The target is a MarR family winged helix-turn-helix transcriptional regulator from Micrococcales.

Target sequence: MADALIPGMTTEQTRAWRALMGMTTWLPAALDIQLQRDAGISNAEYGALSALALAETRSMRLTELARMANSALSRISKMVSRFEEQGWVRREADPDDRRATRAVLTRDGYRKVAAATPDHVEFVQRLVFAALTPEQIRGLAEAAESITAAAGPDGACSSRMS

Starting binder sequence: SAAENREAVRRMFKFFIDALLDDDEDDEDEEEEDRLFDAAWKEALEANGGIAKKYFGFTPKSAKELHKRLKKEYKERRRRR

Computed backbone of the complex, before any changes:
């Protein structure tokens, strides 16, 4: 028994909880460091740009981006403004609802995320998936999906948006 | 599985190639289309080939098959525009 028990948790729950808390602290920080070093953007920025790049119209309502990121709309709006300054995104009124604003990925934005992706994929493969068996990958997906469905806003913590 | 790996590699290459190819509908002949695609393929292979080999079992044989498939898909998309 390497670790002290947490009150209200079994031994196995304590072990899993510590691993989960460690990973959810460490992994985003590692992703930020890699992306900042190799592409000059944060993990949150890469996530937003990649979501736009994979969207059917290469565009998305700001409210949907905020929902996907589990983030305040004001924070997403500031991020989109930075993307506009870089020429990666432009804002447009939604053609089906003029009260809504869409972030539209430009060709430069698409090129940016595509250029960042090979090094990022290699990092994720090396850091996360190379250490896991196929069974562990399935188990991780199932566990994360169950937790996300129970805790996520509106079920918007769905495992995919592509 | 090998099928899942091939699909992951296909998505990786397509994503990169689509960034390099102009989506503007131009009056390009088939030889120009081939040349533009093959240049983009070469760049995609340089950027992604090592990763695809190391993590997804990508081989020279599967590379040739993917090259042919993605070029065909590209030409089909342009004709539908």
């Amino acid at each position: 028994m390497a670790d002290a028990l947490i009150p209200g948790m079994t031994t196995e729950q304590t072990r899993a909880w510590r691993a989960l808390m460690g990973m959810t602290t460490w992994l985003p920080a590692a992703l930020d460091i890699q992306l900042q070093r190799d592409a000059g953007i944060s993990n949150a920025e890469y996530g937003a740009l990649s979501a736009l790049a994979l969207a059917e119209t290469r565009s998305m309502r700001l409210t949907e981006l905020a929902r996907m990121a589990n983030s305040a709309l004001s924070r997403i709006s500031k991020m989109v403004s930075r993307f506009e300054e870089q020429g990666w995104v432009r804002r447009e009124a939604d053609p089906d609802d003029r009260r809504a604003t869409r972030a539209v990925l430009t060709r430069d934005g698409y090129r940016k995320v595509a250029a960042a992706t090979p090094d990022h994929v290699e990092f994720v493969q090396r850091l996360v998936f190379a250490a896991l068996t196929p069974e562990q990958i399935r188990g991780l997906a199932e566990a994360a999906e169950s937790i996300t469905a129970a805790a996520g806003p509106d079920g918007a913590c769905s495992s995919r948006m592509s | 599985s090998a099928a899942e790996n091939r699909e992951a590699v296909r998505r990786m290459f397509k994503f990169f190639i689509d960034a390099l190819l102009d989506d503007d509908e131009d009056d390009e002949d088939e030889e120009e289309e081939d040349r533009l695609f093959d240049a983009a393929w070469k760049e995609a292979l340089e950027a992604n080939g090592g990763i695809a080999k190391k993590y997804f079992g990508f081989t020279p044989k599967s590379a040739k098959e993917l090259h042919k498939r993605l070029k065909k898909e590209y030409k089909e998309r342009r004709r539908r525009r």

All structures and binding effects here are computed predictions, not measurements.

## Variant 1

Is binding to the target increased, decreased or unchanged by Asp18Ser?

Prediction: Essentially unchanged. Position 18, in the binder's first helix, rests against target Tyr110 as either aspartate or serine, so the charge seems dispensable. Binder Phe56 loses contact with target Gln125. The starting design remains the running best.

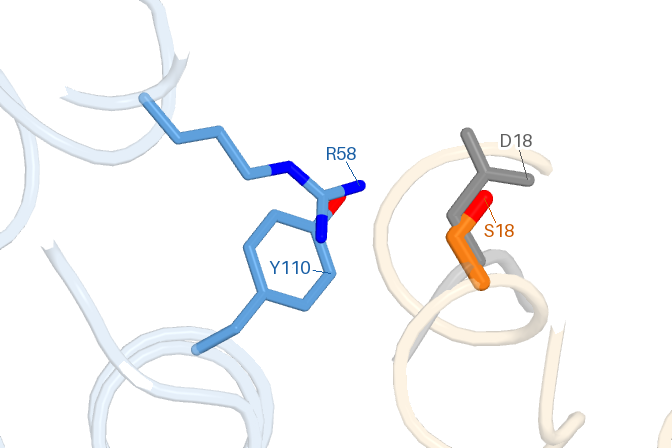
Asp18Ser near target Arg58 and Tyr110, with the old side chain in gray, the new one in orange and target residues in blue. Each close-up shows one of several predicted models, with close polar atoms joined by dashes; a bond that most other predictions lack is treated as absent in the text.

## Variant 2

Does Phe15Leu/Asp22His/Asp23Asn outperform the running best at binding?

Prediction: No, it underperforms badly, with no reliable bound structure. Binder Phe15, in the first helix, had nestled against target Ala53, Tyr110, Val113, Ala114 and Thr117, while the two loop aspartates only grazed target Arg107. Losing the ring or the negative charges could each contribute.

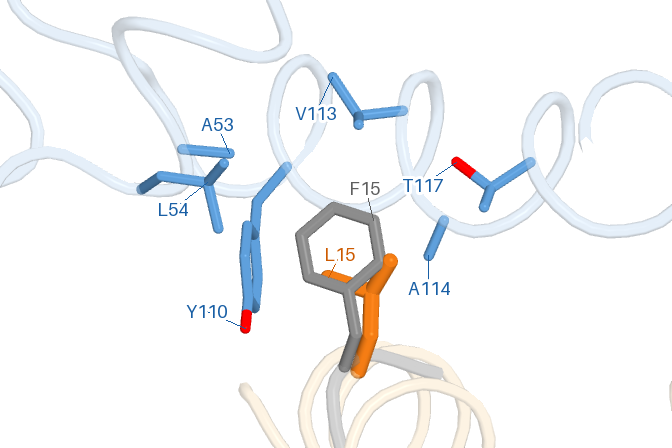
Phe15Leu among target Ala53, Leu54, Tyr110, Val113, Ala114 and Thr117.

## Variant 3

Is binding gained or reduced with Asp24Leu?

Prediction: Gained. Neither side chain at this binder loop position makes lasting contact with the target, but binder Leu20 gains a backbone hydrogen bond to target Arg111. The effect may be indirect, perhaps through a change in how this very acidic loop settles. This variant becomes the running best.

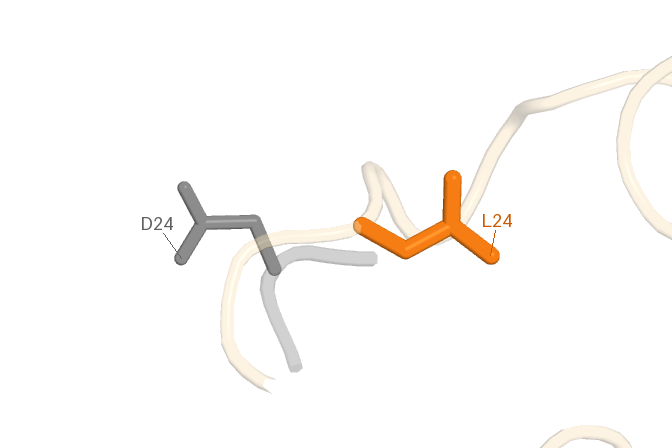
Asp24Leu, with the old binder laid onto the new pose and no target residue close enough to draw.

## Variant 4

Is Arg69Gln affinity-enhancing, affinity-reducing or affinity-neutral?

Prediction: Affinity-neutral. Position 69, in the binder's third helix, does not consistently reach the target as either residue, which probably explains why removing its charge matters little. Arg69 stays.

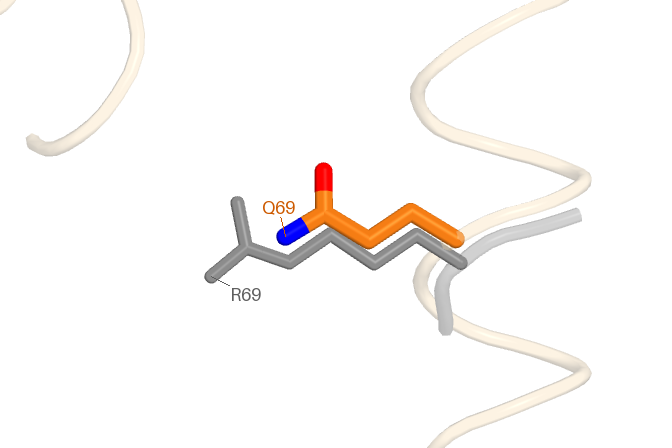
Arg69Gln, with no target residue close enough to draw.

## Variant 5

Is the binder worse after Phe15Tyr than the running best?

Prediction: No, it binds about the same. Tyrosine keeps the ring's contacts with target Ala53, Leu54, Ala114 and Thr117, but gives up Val113 and Tyr110, including a backbone hydrogen bond to the latter. Binder Asp18 and Ala19 also stop packing against target Tyr110 and Arg111, respectively. Keeping the aromatic ring may be enough here. Phe15 stays.

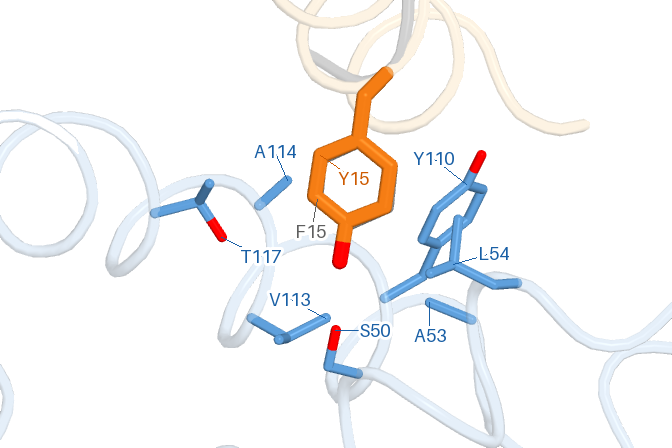
Phe15Tyr among target Ser50, Ala53, Leu54, Tyr110, Val113, Ala114 and Thr117.

## Variant 6

How would you characterise the effect of Ile51Arg on binding?

Prediction: Strongly unfavourable; the binder can no longer be placed with confidence. Ile51, in its second helix, had lain against target Pro118 and Glu122. Arginine might seem a natural partner for the glutamate, but a long, charged side chain probably fits poorly where a compact hydrophobic one sat.

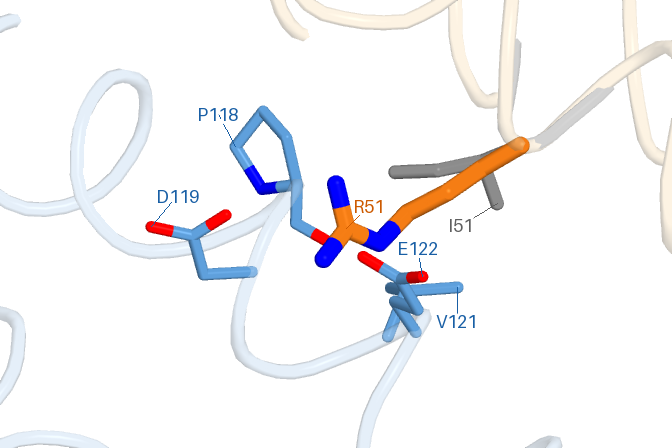
Ile51Arg laid onto the earlier design's pose, near target Pro118, Asp119, Val121 and Glu122.

## Variant 7

Is binding increased, decreased or unchanged by Met12Leu/Phe16Ala/Phe56Ile?

Prediction: Greatly decreased, with no trustworthy model of the complex. In the binder's first helix, Met12 had brushed target Val121 and Phe16 had covered Ala114 and Pro118. Phe56, in the second helix, had met target Gln125. Removing two rings plausibly weakens the interface or the binder's own fold, though no single mutation can be blamed.

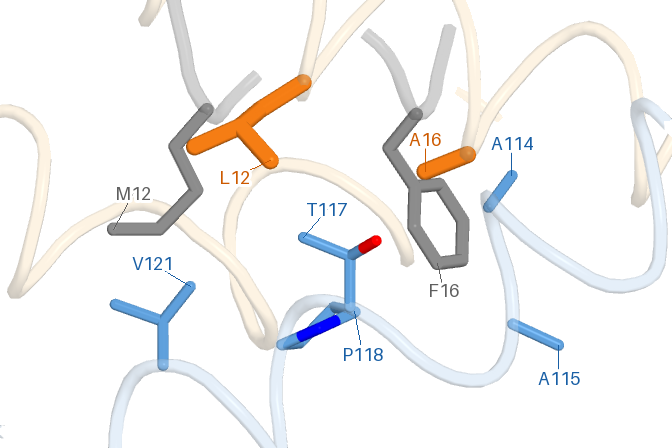
Phe16Ala and Met12Leu near target Ala114, Thr117, Pro118 and Val121.

## Variant 8

Does Asn48Asp outperform the running best at binding?

Prediction: No, it falls far short, and its placement on the target becomes uncertain. Binder Asn48, in the second helix, had sat against target Pro118. Aspartate has nearly the same shape, so the likely problem is its charge, pressed against a nonpolar ring and close to target Asp119.

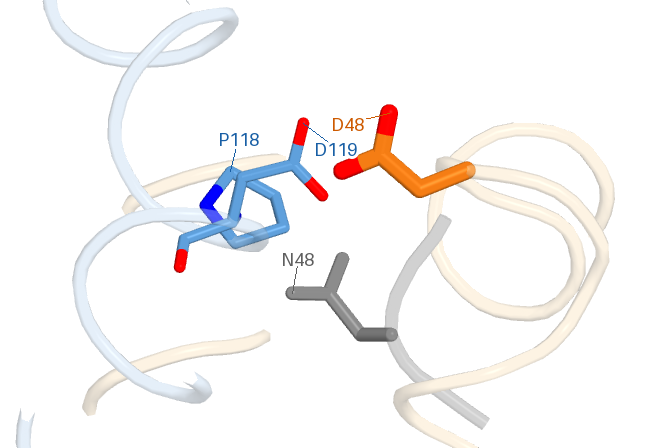
Asn48Asp laid onto the earlier design's pose, beside target Pro118 and Asp119.

## Variant 9

Is binding gained or reduced with Phe15Asn/Phe16Tyr/Asp23Asn?

Prediction: Sharply reduced, and no convincing complex emerges. Small, polar asparagine is probably a poor substitute for binder Phe15 on the largely nonpolar patch around target Ala53 and Val113. Neutralising binder Asp23 also removes the salt bridges it makes with target Arg107 and Arg111 in the running best. The effect at position 16, previously against target Ala114 and Pro118, cannot be separated from these.

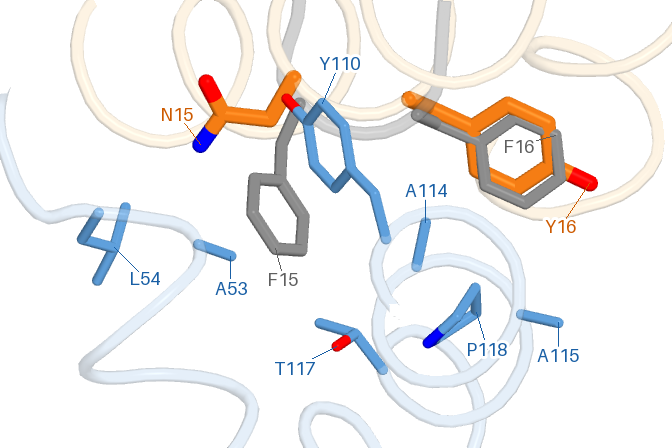
Phe15Asn and Phe16Tyr laid onto the earlier design's pose, near target Ala53, Leu54, Tyr110, Ala114 and Pro118.

## Variant 10

Is Asp18Glu/Ala47Leu/Asn48Tyr affinity-enhancing, affinity-reducing or affinity-neutral?

Prediction: Strongly affinity-reducing, leaving no dependable bound structure. Binder Asp18 had touched target Tyr110, while Asn48 and, faintly, Ala47 had met target Pro118. All three replacements are larger, and crowding around the proline is one possible explanation.

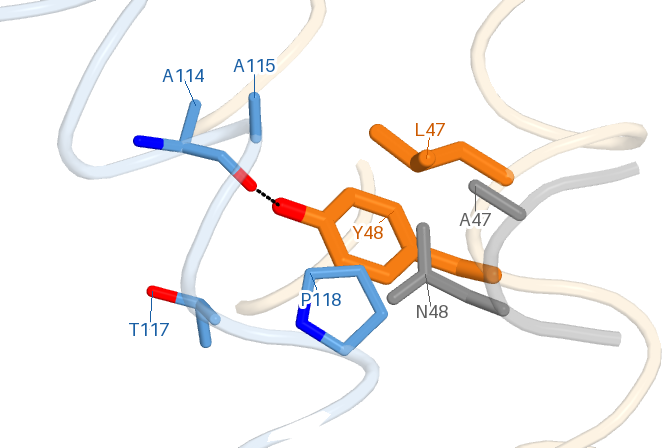
Asn48Tyr and Ala47Leu near target Ala114, Ala115, Thr117 and Pro118.

## Variant 11

Is the binder worse after Asp22Phe than the running best?

Prediction: No, it binds better. This loop residue trades a salt bridge with target Arg58 for packing against Arg58, Thr106, Arg107 and Tyr110, plus a backbone hydrogen bond to Arg107. Arginine's long stem and tyrosine's ring both offer surface to a hydrophobic group. That apparently outweighs losses elsewhere: binder Phe15 and Asp18 no longer pack against target Tyr110, and Ala19 loses its backbone hydrogen bond to target Arg111. This is the new running best.

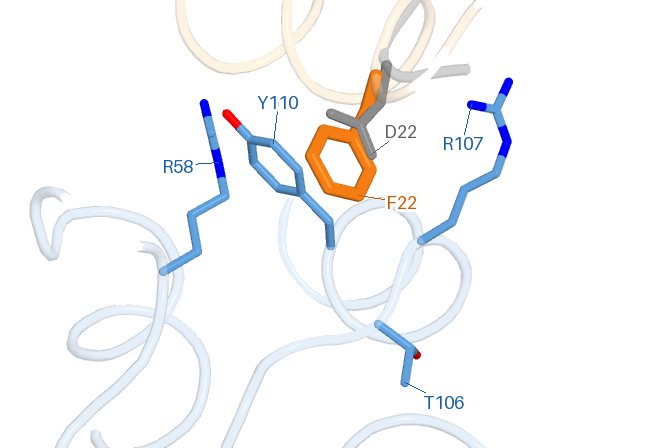
Asp22Phe beside target Arg58, Thr106, Arg107 and Tyr110.

## Variant 12

How would you characterise the effect of Phe15His/Leu24Phe/Phe56Arg on binding?

Prediction: Highly unfavourable, with no credible bound arrangement. Binder Leu24 and Phe56 had only skimmed target Arg107 and Gln125, respectively, whereas Phe15 lay broadly across the patch around target Ala53 and Val113. The more polar histidine is a reasonable suspect, but the other two mutations may contribute.

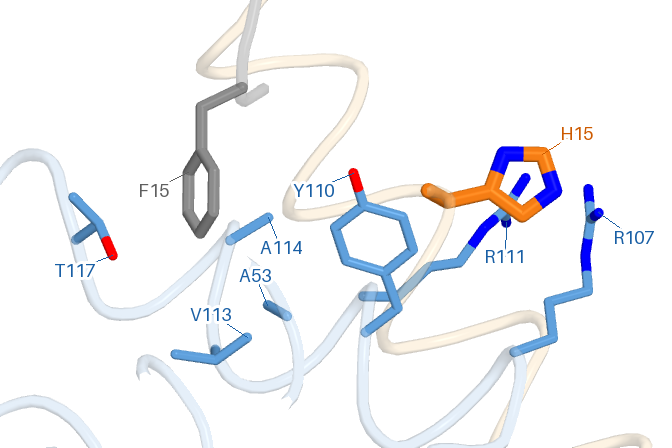
Phe15His laid onto the earlier design's pose, near target Ala53, Tyr110, Val113, Ala114 and Thr117.

## Variant 13

Is binding increased, decreased or unchanged by Phe22Val?

Prediction: Roughly unchanged. Valine still packs against target Arg107 and Tyr110, though it loses Arg58, Thr106 and the backbone hydrogen bond. Binder Asp23 regains salt bridges with target Arg107 and Arg111, which may compensate. Position 22 seems to need a hydrophobic side chain more than a ring. Phe22 stays.

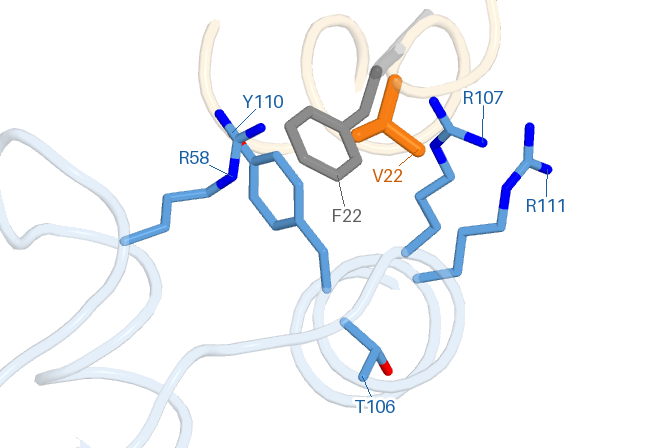
Phe22Val near target Arg58, Thr106, Arg107, Tyr110 and Arg111.

## Variant 14

Does Phe16Tyr/Ile51Val/Ser62Gln outperform the running best at binding?

Prediction: Yes, it outperforms. Binder Tyr16 covers target Ala114 and Pro118 as phenylalanine did, and Val51 keeps target Glu122 but no longer reaches Pro118. Position 62, in the third helix, has no lasting target contact before or after. Binder Phe22 loses its backbone hydrogen bond to target Arg107. These contacts do not explain the gain, and no one mutation can be credited. All three enter the running best.

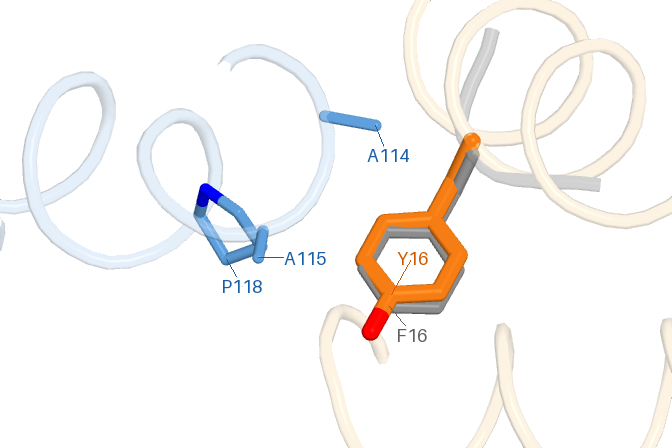
Phe16Tyr beside target Ala114, Ala115 and Pro118.

## Variant 15

Is binding gained or reduced with Tyr55Leu?

Prediction: Greatly reduced. Binder Tyr55, in the second helix, spans target Glu122, Gln125 and Arg126, but leucine misses Arg126. Binder Tyr16 also loses target Pro118, and Phe56 loses target Gln125. A regained contact between binder Val51 and Pro118 and a new salt bridge from binder Lys54 to Glu122 do not compensate. Tyrosine's reach and flat face probably suit these long polar side chains better.

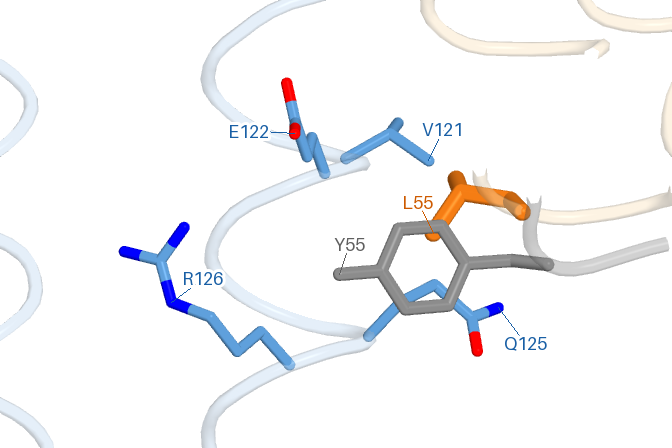
Tyr55Leu near target Val121, Glu122, Gln125 and Arg126.

## Variant 16

Is Phe15Leu on its own affinity-enhancing, affinity-reducing or affinity-neutral?

Prediction: Affinity-reducing. Leucine keeps target Ala114 and Thr117 and picks up Tyr110, but loses Ala53, Leu54 and Val113. Binder Met12, Asp18 and Ala19 gain contacts with target Val121, Tyr110 and Arg111, respectively, while Asn48 leaves target Pro118. Since tyrosine kept Ala53 and Leu54 and was tolerated, reaching that pair may be what matters.

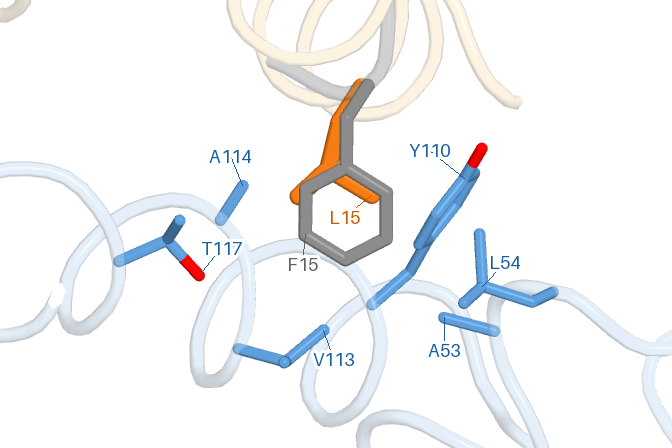
Phe15Leu among target Ala53, Leu54, Tyr110, Val113, Ala114 and Thr117.

## Variant 17

Is the binder worse after Glu46Ala than the running best?

Prediction: No, it binds about the same. Position 46, in the binder's second helix, makes no persistent target contact as either residue. Binder Asp23 gains a contact with target Arg107, without evident benefit. Glu46 stays.

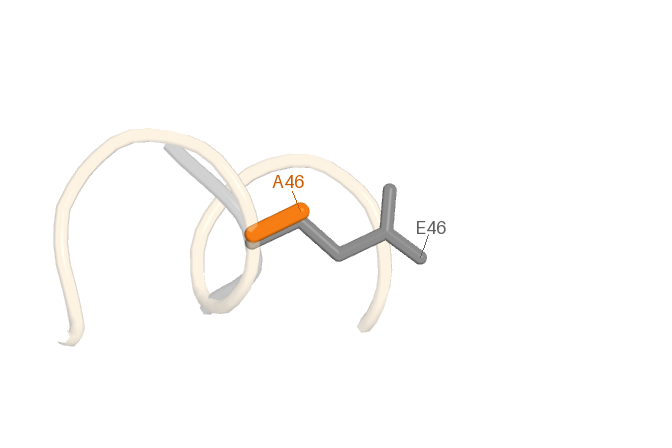
Glu46Ala, with no target residue close enough to draw.

## The final design

The best design overall is variant 14, carrying Phe16Tyr/Asp22Phe/Asp24Leu/Ile51Val/Ser62Gln. It is predicted to bind far better than the starting design, with a confidently modelled interface.

Final binder sequence: SAAENREAVRRMFKFYIDALLFDLEDDEDEEEEDRLFDAAWKEALEANGGVAKKYFGFTPKQAKELHKRLKKEYKERRRRR

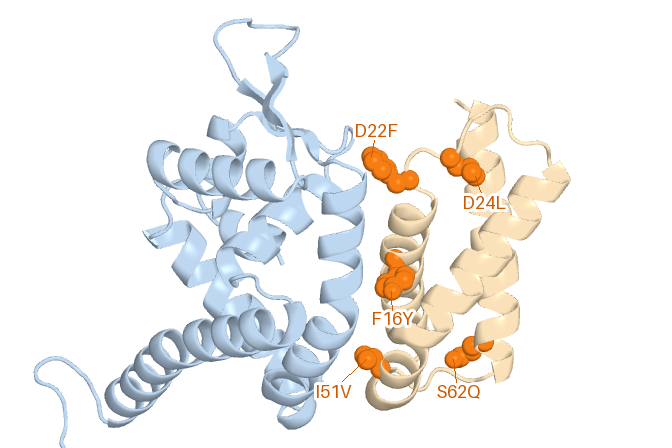
The final complex, with the target in pale blue, the binder in pale orange and side chains that differ from the start as orange spheres.

## What this target wants from a binder

The predictions favour aromatic and hydrophobic side chains along the target helix that runs from Arg107 to Arg126. Binder position 15 does best as phenylalanine or tyrosine, reaching target Ala53 and Leu54. Position 16 carries either ring over target Ala114 and Pro118, and Tyr55 spans target Glu122, Gln125 and Arg126. Binder Ala19, Leu20 and Phe56 add contacts with target Tyr110, Arg111 and Gln125, respectively.

In the binder's loop, the predictions favour phenylalanine or valine at 22, against target Arg107 and Tyr110, and leucine over aspartate at 24, probably for indirect reasons. Near target Pro118 and Glu122, they favour compact, uncharged side chains: asparagine at binder position 48 and isoleucine or valine at 51.

The mutations to avoid, by these predictions, are leucine at 15 or 55, aspartate at 48 and arginine at 51. Small or more polar residues at 15, alanine at 16 and bulk at 47 and 48 are also suspect, though they were tried only alongside other mutations.